# Designing a minibinder for an HTH asnC-type domain-containing protein

The target is an HTH asnC-type domain-containing protein from Pseudomonadota.

Target sequence: MDNYDIKILQAIQQNGRISNKELAQKVNLSPAPCWRRMHALEQKGYINSYTALLNHEKVGLTIIAFAHVSLDDHHANTVKSFDNAIAKWSEVQECHATSGNSDYLLKIVTVNMQTYNQFMYEKLLKLTAIRSVNTSFSMMQKKISTELPLTHLQL

Starting binder sequence: MARRRRRRNLVFRKTARLERTEDGPFLNIFYEKLKKDEELNEKAMEIADEFEQGELIKLIEEILESNVKGPEEIELEIDEEDIEKAEE

Modelled complex:
Amino acid sequence: MDNYDIKILQAIQQNGRISNKELAQKVNLSPAPCWRRMHALEQKGYINSYTALLNHEKVGLTIIAFAHVSLDDHHANTVKSFDNAIAKWSEVQECHATSGNSDYLLKIVTVNMQTYNQFMYEKLLKLTAIRSVNTSFSMMQKKISTELPLTHLQL
Amino acid sequence: MARRRRRRNLVFRKTARLERTEDGPFLNIFYEKLKKDEELNEKAMEIADEFEQGELIKLIEEILESNVKGPEEIELEIDEEDIEKAEE
């Protein structure tokens, strides 16, 4: 990977719909070598996918919550059951196994506080392995970025 | 040291804590299962869910939306006696 590839990745992170012509101009390549480099980056797995990011407020998802979850035990069956349940629930946008005072950190999105409450009692708290859940609500999203810093790759 | 607590067989506790900051209210909700009894926990969750059908959540929303000064901590506790009464 060289600095041309890094600049391609930087540009793609900012505009996944950028045309090959515009991308080539941005990174100072002609169109054919630019296309080949971008295709190689895709084949090597540097680009996971191309998706749209929705405005959660405009689609009516007003609650964003971060829940620290502690389990009663960490037996393999318990962890697998938790992972399988979490994977099914669209309300759970992220699940991280964390170090520290809790076992997992979940990012949860719901329509409102009532649907958050329903999710807690009808889904999450129904998992028998859960000992406690400590939830903080995002009152304001001050920064959201999907752009990874790539300066450590520069030669 | 005064550590006398009312002795109840607590099964489930929910604590909603509102902290006021210069940038506005901060909300935390803490859920605790205090017993390892799956059947008791399921019954406690049903009682808590029924009680919360708008009352506790509505109070929290009113405090957050209006910025009205209200309780900084709201607690719901379900014990074994509550479960026994609900089954009668």
């Amino acid at each position: 990977m060289d600095n041309y590839d890094i600049k391609i990745l930087q540009a793609i992170q900012q505009n996944g719909r950028i045309s090959n012509k515009e991308l080539a101009q941005k990174v100072n390549l002609s169109p054919a070598p630019c296309w080949r480099r971008m295709h190689a980056l895709e084949q090597k797995g540097y680009i996971n996918s191309y998706t749209a990011l929705l405005n959660h407020e405009k689609v009516g998802l007003t609650i964003i919550a971060f829940a620290h979850v502690s389990l009663d035990d960490h037996h393999a069956n318990t962890v697998k059951s938790f992972d399988n349940a979490i994977a099914k629930w669209s309300e759970v946008q992220e699940c991280h196994a964390t170090s520290g005072n809790s076992d997992y950190l979940l990012k949860i999105v719901t329509v409102n506080m009532q649907t958050y409450n329903q999710f807690m009692y009808e889904k999450l708290l129904k998992l028998t392995a859960i000992r406690s859940v400590n939830t903080s609500f995002s009152m304001m999203q001050k920064k959201i970025s999907t752009e990874l810093p790539l300066t450590h790759l520069q030669l | 040291m005064a550590r006398r607590r009312r002795r109840r067989n607590l099964v489930f506790r929910k604590t909603a804590r509102l902290e006021r900051t210069e940038d506005g209210p901060f909300l935390n909700i803490f859920y605790e299962k205090l017993k390892k009894d799956e059947e008791l926990n399921e019954k406690a969750m049903e009682i808590a869910d029924e009680f919360e059908q708008g009352e506790l959540i509505k109070l929290i929303e009113e405090i957050l939306e209006s910025n009205v000064k209200g309780p900084e901590e709201i607690e719901l506790e379900i014990d074994e006696e509550d479960i026994e009464k609900a089954e009668e």

Every structure and every shift in binding described here is a computed prediction, untested by experiment.

## The binder's helix and strands

The binder's K14, on its first strand, grazes the target's N117 and Y121. On its helix, D49 rests against target Y121 near the like-charged E122, and Q53 makes no steady contact. If only mutations that improve binding are affordable, do K14Q, D49S and Q53R qualify?

They don't; predicted binding is flat, and the starting design remains the incumbent, the best so far. Q14 hydrogen-bonds to Y121, S49 still rests on that ring, and R53 brushes target Q114 and N117. Removing the charge clash brings no net benefit in this combination.

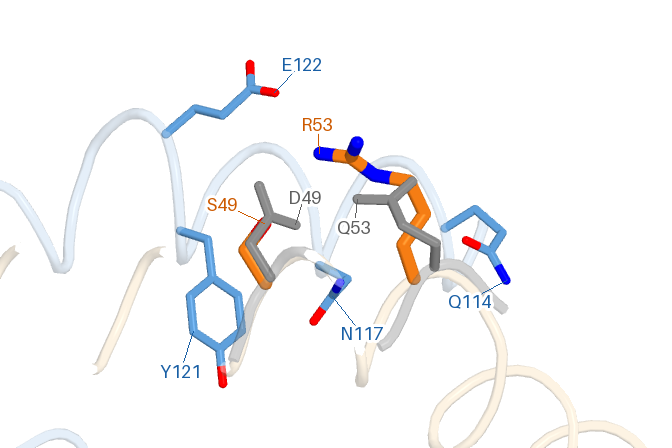
Binder mutations D49S and Q53R beside target Q114, N117, Y121 and E122, with old side chains in gray, new ones in orange and target residues in blue. The close-ups each come from a single predicted structure, whose polar contacts are dashed; some don't hold up in repeat predictions, and the text doesn't count them.

The binder's E32, on the second strand, skims target R131 and S132, while in the helix E38 lies against target T128 and L64 grazes M139. If the incumbent acquires E32D, E38P and L64V, which way does binding move?

Sharply downward, by prediction, and the mutant cannot be placed reliably on the target. Proline may disturb the helix, but the mutations' effects cannot be separated.

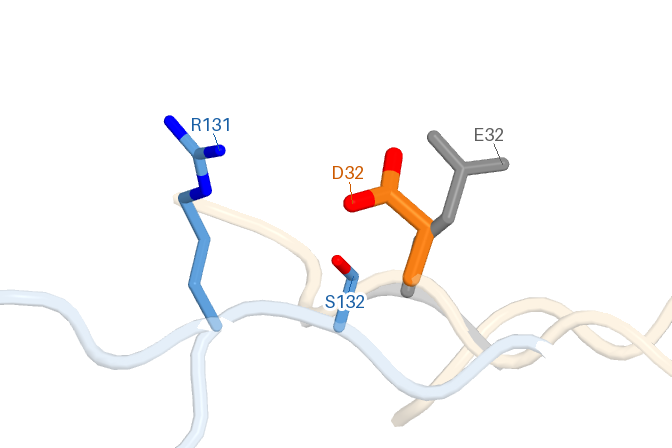
Binder mutation E32D with target R131 and S132.

The binder's P25, early in the second strand, only brushes target M139. Should P25A go into an affinity-maturation round?

It is optional; predicted binding seems unaffected. A25 brushes M139 too, and binder N28 gains a hydrogen bond to target S136. The proline ring appears dispensable.

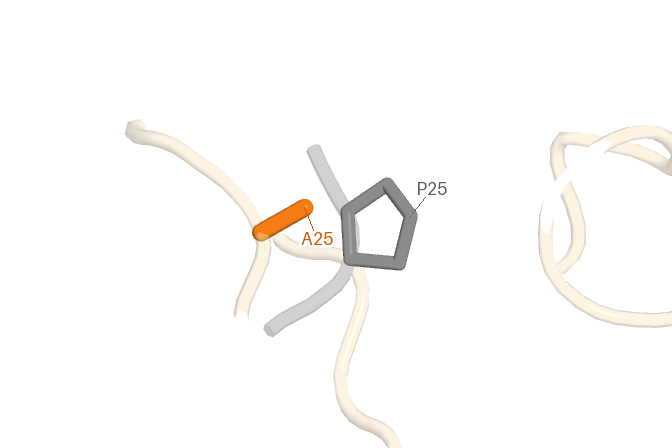
Binder mutation P25A, with no target residue near enough to be drawn.

The binder's strand residue L27 pairs its backbone with target F137 and leans on its ring. In the helix, A48 meets target Y121 and E61 meets M113. Say we introduce L27R, A48L and E61L: gain, loss or no real change?

A large predicted loss, with no dependable binding pose. Arginine may put a charge where a nonpolar surface is needed, or leucine may crowd Y121.

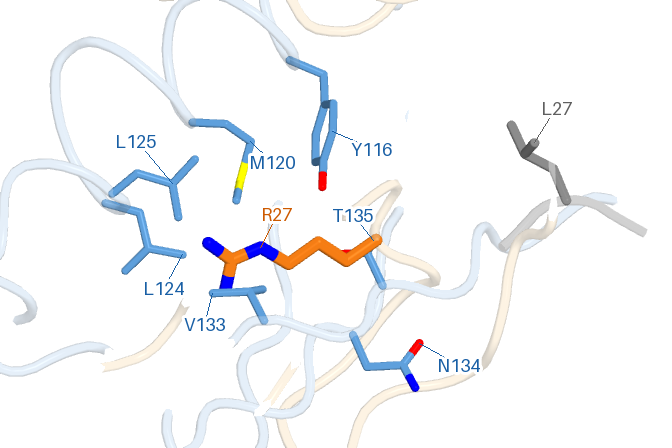
Binder mutation L27R, laid onto the earlier design's pose, with target residues including Y116, M120, V133 and T135.

The binder's I29 pairs its backbone with target T135 and touches F137. Further along that strand, K33 pairs with target R131 and hydrogen-bonds to the backbone of L125 and L127. Binder D49 lies on target Y121. How do I29M, K33Q and D49W affect affinity?

Computed affinity falls steeply, and the model settles on no trustworthy complex. Changing two residues of the paired strand may loosen it, though no single mutation can be blamed.

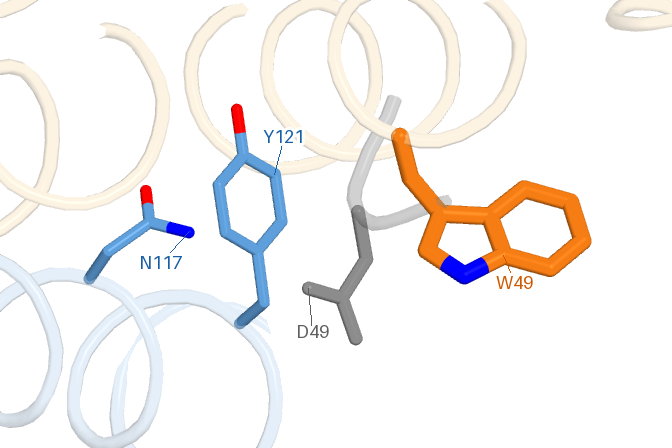
Binder mutation D49W, laid onto the earlier design's pose, with target N117 and Y121.

## Around the target's Y121

The binder's D49 still sits against target Y121, near E122. Would D49F alone be worth keeping?

Not especially; predicted binding barely changes. F49 spreads across target N117, Q118 and Y121. An aromatic ring evidently fits here, but the wider contact earns nothing.

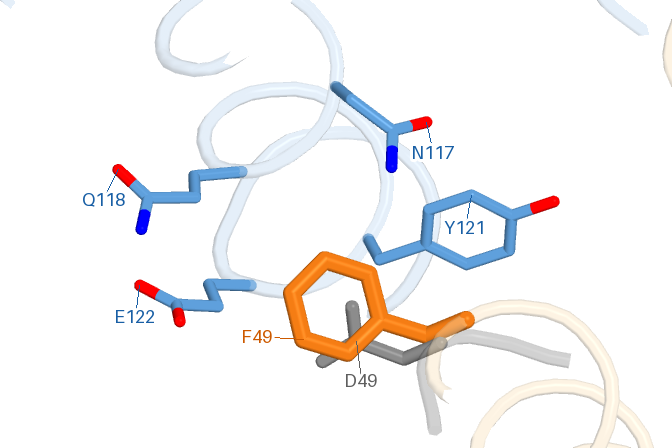
Binder mutation D49F with target N117, Q118, Y121 and E122.

The binder's Y31 pairs its backbone with target V133 and nestles against M120, L125 and V133. Binder E38 and A48 touch target T128 and Y121, respectively. On a budget reserved for improvements, do Y31F, E38F and A48L qualify?

They don't; predicted binding drops heavily, and the mutant's placement is uncertain. This is another collapse involving A48L, which suggests limited room beside Y121 without proving it.

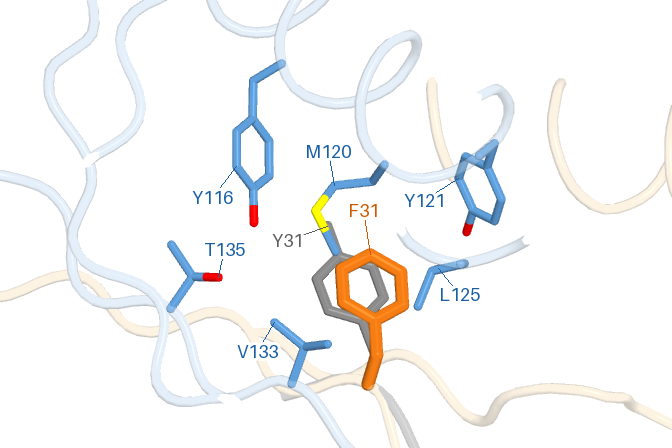
Binder mutation Y31F with target Y116, M120, Y121, L125, V133 and T135.

Suppose the incumbent acquires only Y31F, removing the hydroxyl from the ring that meets target M120, L125 and V133. Where does binding go?

Probably nowhere, according to the prediction. F31 keeps the backbone pairing and lies against target M120, Y121 and L125. The hydroxyl seems unnecessary in this design, which points to E38F, A48L or the combination as the cause of the previous loss.

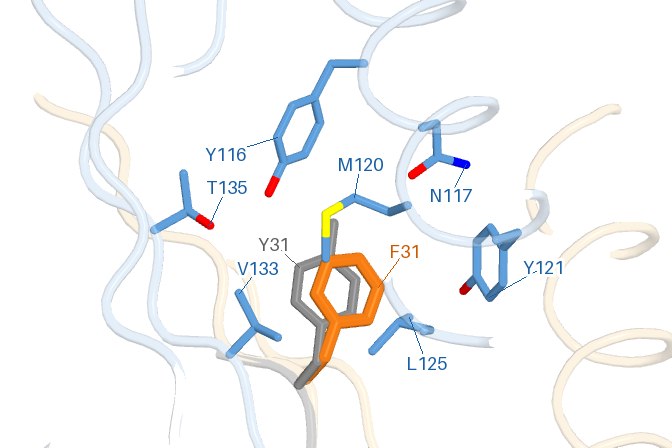
Binder mutation Y31F amid target residues including M120, Y121, L125 and V133.

Along the binder's helix, E38 touches target T128, I57 covers M113, Q114 and N117, and L64 skims M139. Should E38A, I57L and L64K go into maturation?

No; they are predicted to undermine binding. A38 hardly reaches T128, L57 keeps isoleucine's partners, and K64 settles against M139. The weakened T128 contact is one possible cause.

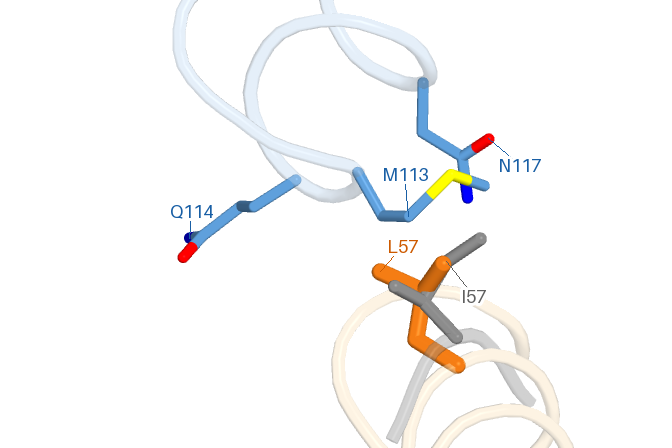
Binder mutation I57L with target M113, Q114 and N117.

The binder's K14 grazes target N117 and Y121, its helix residue M45 lies on Y121 and L125, and its D49 sits on Y121 near E122. With K14L, M45L and D49S, is there a gain, a loss or no real change?

A predicted gain, and this mutant becomes the incumbent, carrying all three mutations forward. L14 brushes Y121, L45 keeps methionine's partners, and S49 stays on Y121 without the charge clash. Binder Y31 now touches and hydrogen-bonds to target Y116, and N28 bonds to target S136, while binder F12 loses Y121 and L125. The helix may seat better on this nonpolar patch, but no mutation earns sole credit, and D49S has already appeared in a neutral mutant.

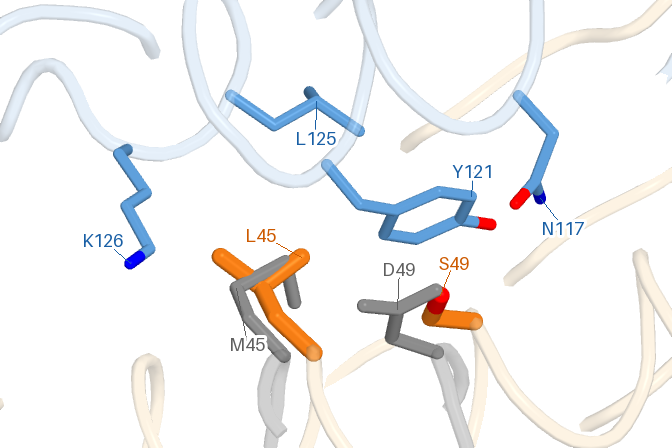
Binder mutations M45L and D49S with target N117, Y121, L125 and K126.

The binder's Y31 now contacts target Y116, M120, Y121, L125 and V133, while its A48 and S49 both rest on Y121. What do Y31L, A48V and S49W do to affinity?

Predicted affinity decreases. L31 keeps the backbone pairing but loses Y116 and the side-chain contact with V133. V48 stays on Y121, and W49 extends to target N117 and Q118. Leucine may fill the site less completely than a ring, though the helix mutations could also contribute.

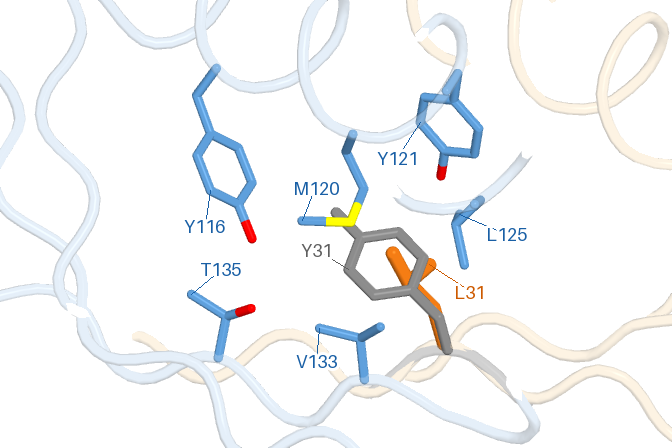
Binder mutation Y31L with target Y116, M120, Y121, L125, V133 and T135.

## The pairing strand and the loop before it

The binder's F30 lies across the target's strand at S132, V133 and N134. Would F30S be worth keeping?

Not especially; modelled binding is about the same. S30 hydrogen-bonds to N134, and binder K33 gains contact with target I130. On this fairly polar surface, a hydrogen bond may make up for the missing ring.

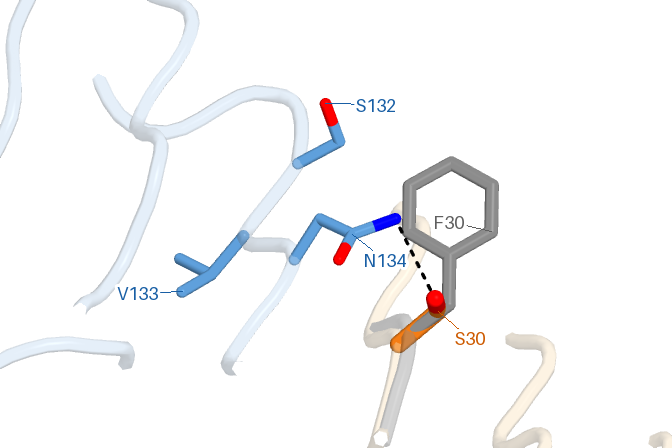
Binder mutation F30S with target S132, V133 and N134.

In the incumbent, binder P25 rests against target M139. If only improvements can be funded, does P25L qualify?

It does; predicted binding goes up, and this mutant is the new incumbent. L25 only grazes M139, while binder E52 gains a hydrogen bond to target N117. The local contacts do not explain the gain, and losing proline is unlikely to be the whole reason, since alanine was neutral in the starting design.

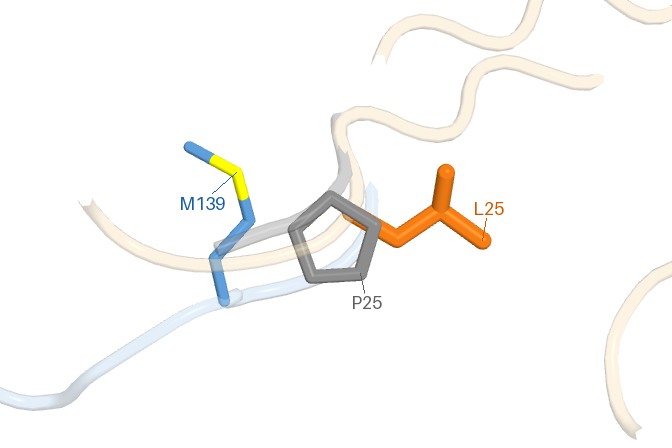
Binder mutation P25L with target M139.

The binder's loop residue G24 skims target M139. If the incumbent acquires G24F, which way does binding move?

Downward, the prediction suggests. F24 finds no steady partner, and although binder L25 moves onto M139, binder D23 loses its salt bridge to target K142. Glycine may permit the loop shape that positions D23.

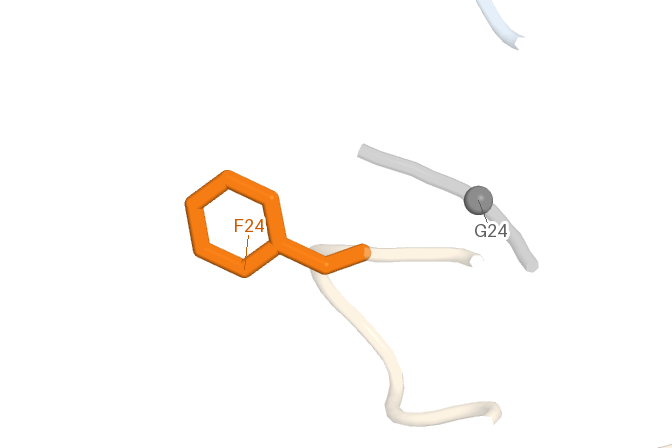
Binder mutation G24F, with the old binder laid onto the new pose and no target residue near enough to be drawn.

The binder's K33 pairs with target R131, touches I130 and hydrogen-bonds to the backbone of L125 and L127. Should K33W go into maturation?

It is optional; predicted binding holds level. W33 keeps R131 and I130 but gives up the other bonds, and binder E38 leaves target T128. Binder K36 now bonds to the backbone of target T128 and I130, and binder L45 reaches target K126, which may compensate.

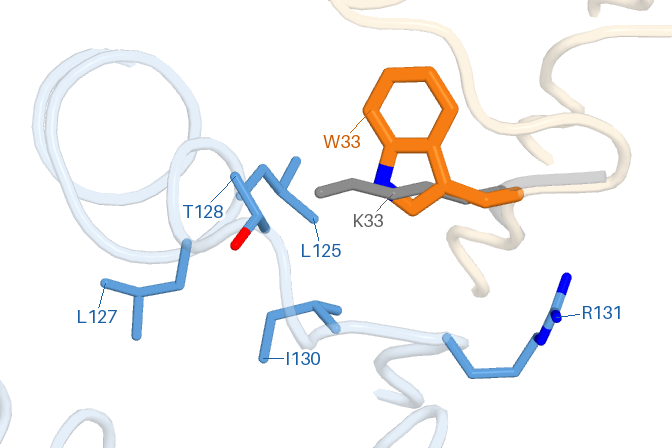
Binder mutation K33W with target L125, L127, T128, I130 and R131.

## Where strand and helix meet the target

The binder's Y31 sits among target Y116, M120, Y121, L125 and V133. Its L45 touches Y121 and L125, and its S49 rests on Y121 and now hydrogen-bonds to target N117. Say we introduce Y31K, L45W and S49Y: gain, loss or no real change?

A predicted loss. K31 keeps the backbone pairing and bonds to Y121, but loses side-chain contact with Y116, L125 and V133. W45 adds target K126, and Y49 covers N117, Q118 and Y121, yet the hydrogen bonds from binder positions 49 and 52 to N117 vanish. Those lost bonds, or a charge in a nonpolar site, could be responsible.

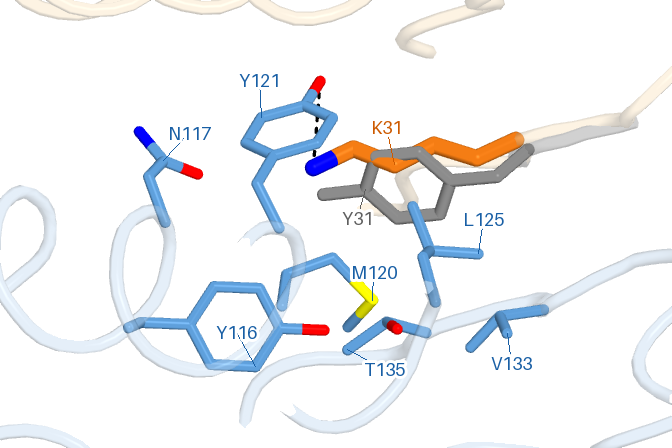
Binder mutation Y31K amid target residues including Y116, M120, Y121, L125 and V133.

The binder's L25 makes only glancing contact with target M139. How does L25M affect affinity?

Computed affinity decreases. M25 grazes M139 just as lightly, and the distant binder S49 loses its backbone hydrogen bond to target N117. Nothing at the mutated site explains the preference for leucine.

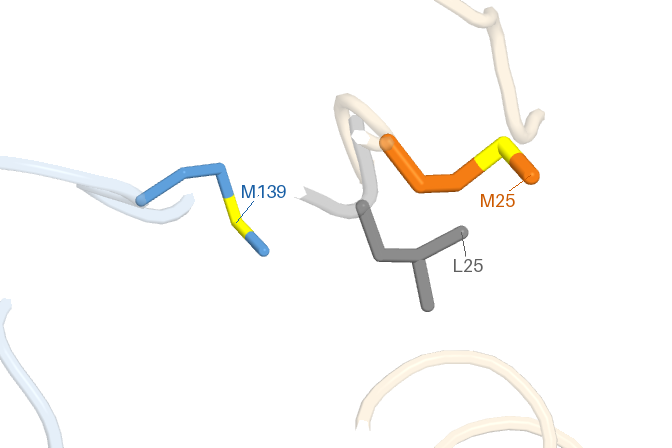
Binder mutation L25M with target M139.

The binder's F30 covers target S132, V133 and N134, its E38 touches T128, and its E52 lies on Y121 while hydrogen-bonding to both Y121 and N117. Would F30Y, E38D and E52D be worth keeping?

No; predicted binding declines. Y30 and D38 keep their partners, but D52 holds only Y121. Binder S49 loses its backbone bond to N117, and binder Y31 no longer leans on target Y116 and Y121. Aspartate may be too short to bridge N117 and Y121, though that mutation is not tested alone.

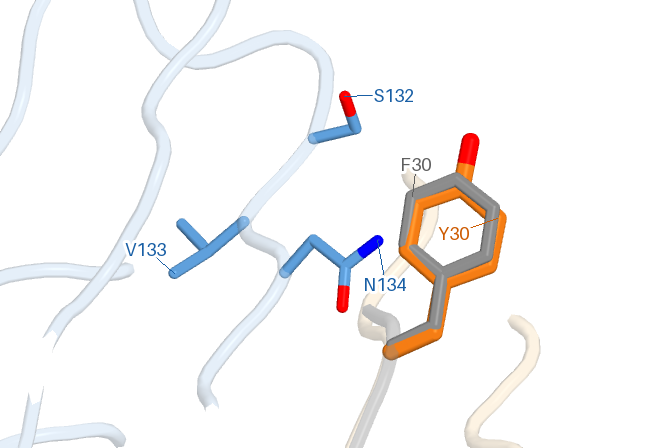
Binder mutation F30Y with target S132, V133 and N134.

## What the target wants from a binder

The best design carries K14L, P25L, M45L and D49S. It has a confidently modelled interface and is predicted to bind better than the starting design.

Final binder sequence: MARRRRRRNLVFRLTARLERTEDGLFLNIFYEKLKKDEELNEKALEIASEFEQGELIKLIEEILESNVKGPEEIELEIDEEDIEKAEE

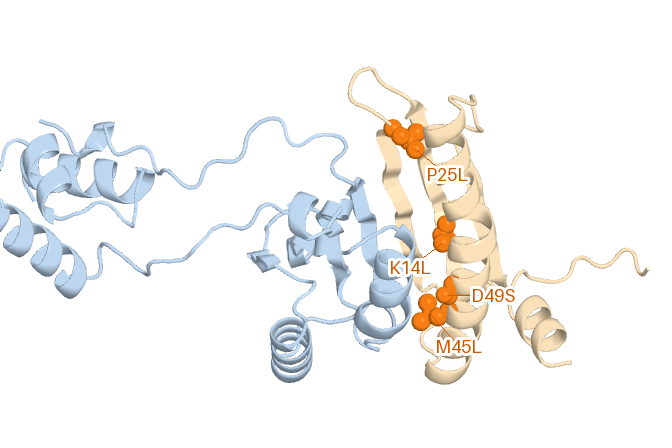
The whole final complex, with the target in pale blue, the binder in pale orange and side chains that differ from the start as orange spheres.

The predictions favor a binder strand whose positions 27, 29, 31 and 33 pair with the backbone of target F137, T135, V133 and R131. Nonpolar L27 and I29 cover F137, and an aromatic ring at 31 suits the patch around target M120 and L125. Binder N28 hydrogen-bonds along the target strand, while position 30 tolerates serine and position 33 tryptophan.

On the binder's helix, the favored arrangement sets L45, a small A48 and S49 against target Y121, with S49 and the longer E52 bonding to N117. Binder I57 covers target M113 and Q114, and E38 meets T128. At the edge, the predictions favor leucine at binder position 25 and glycine at 24, beside the D23 salt bridge to target K142.

Phenylalanine at 24 and methionine at 25 each lower predicted binding on their own. Enlarging A48, replacing E38, shortening E52, putting a charge at 27 or removing the ring at 31 also look risky, although each appears only alongside other mutations.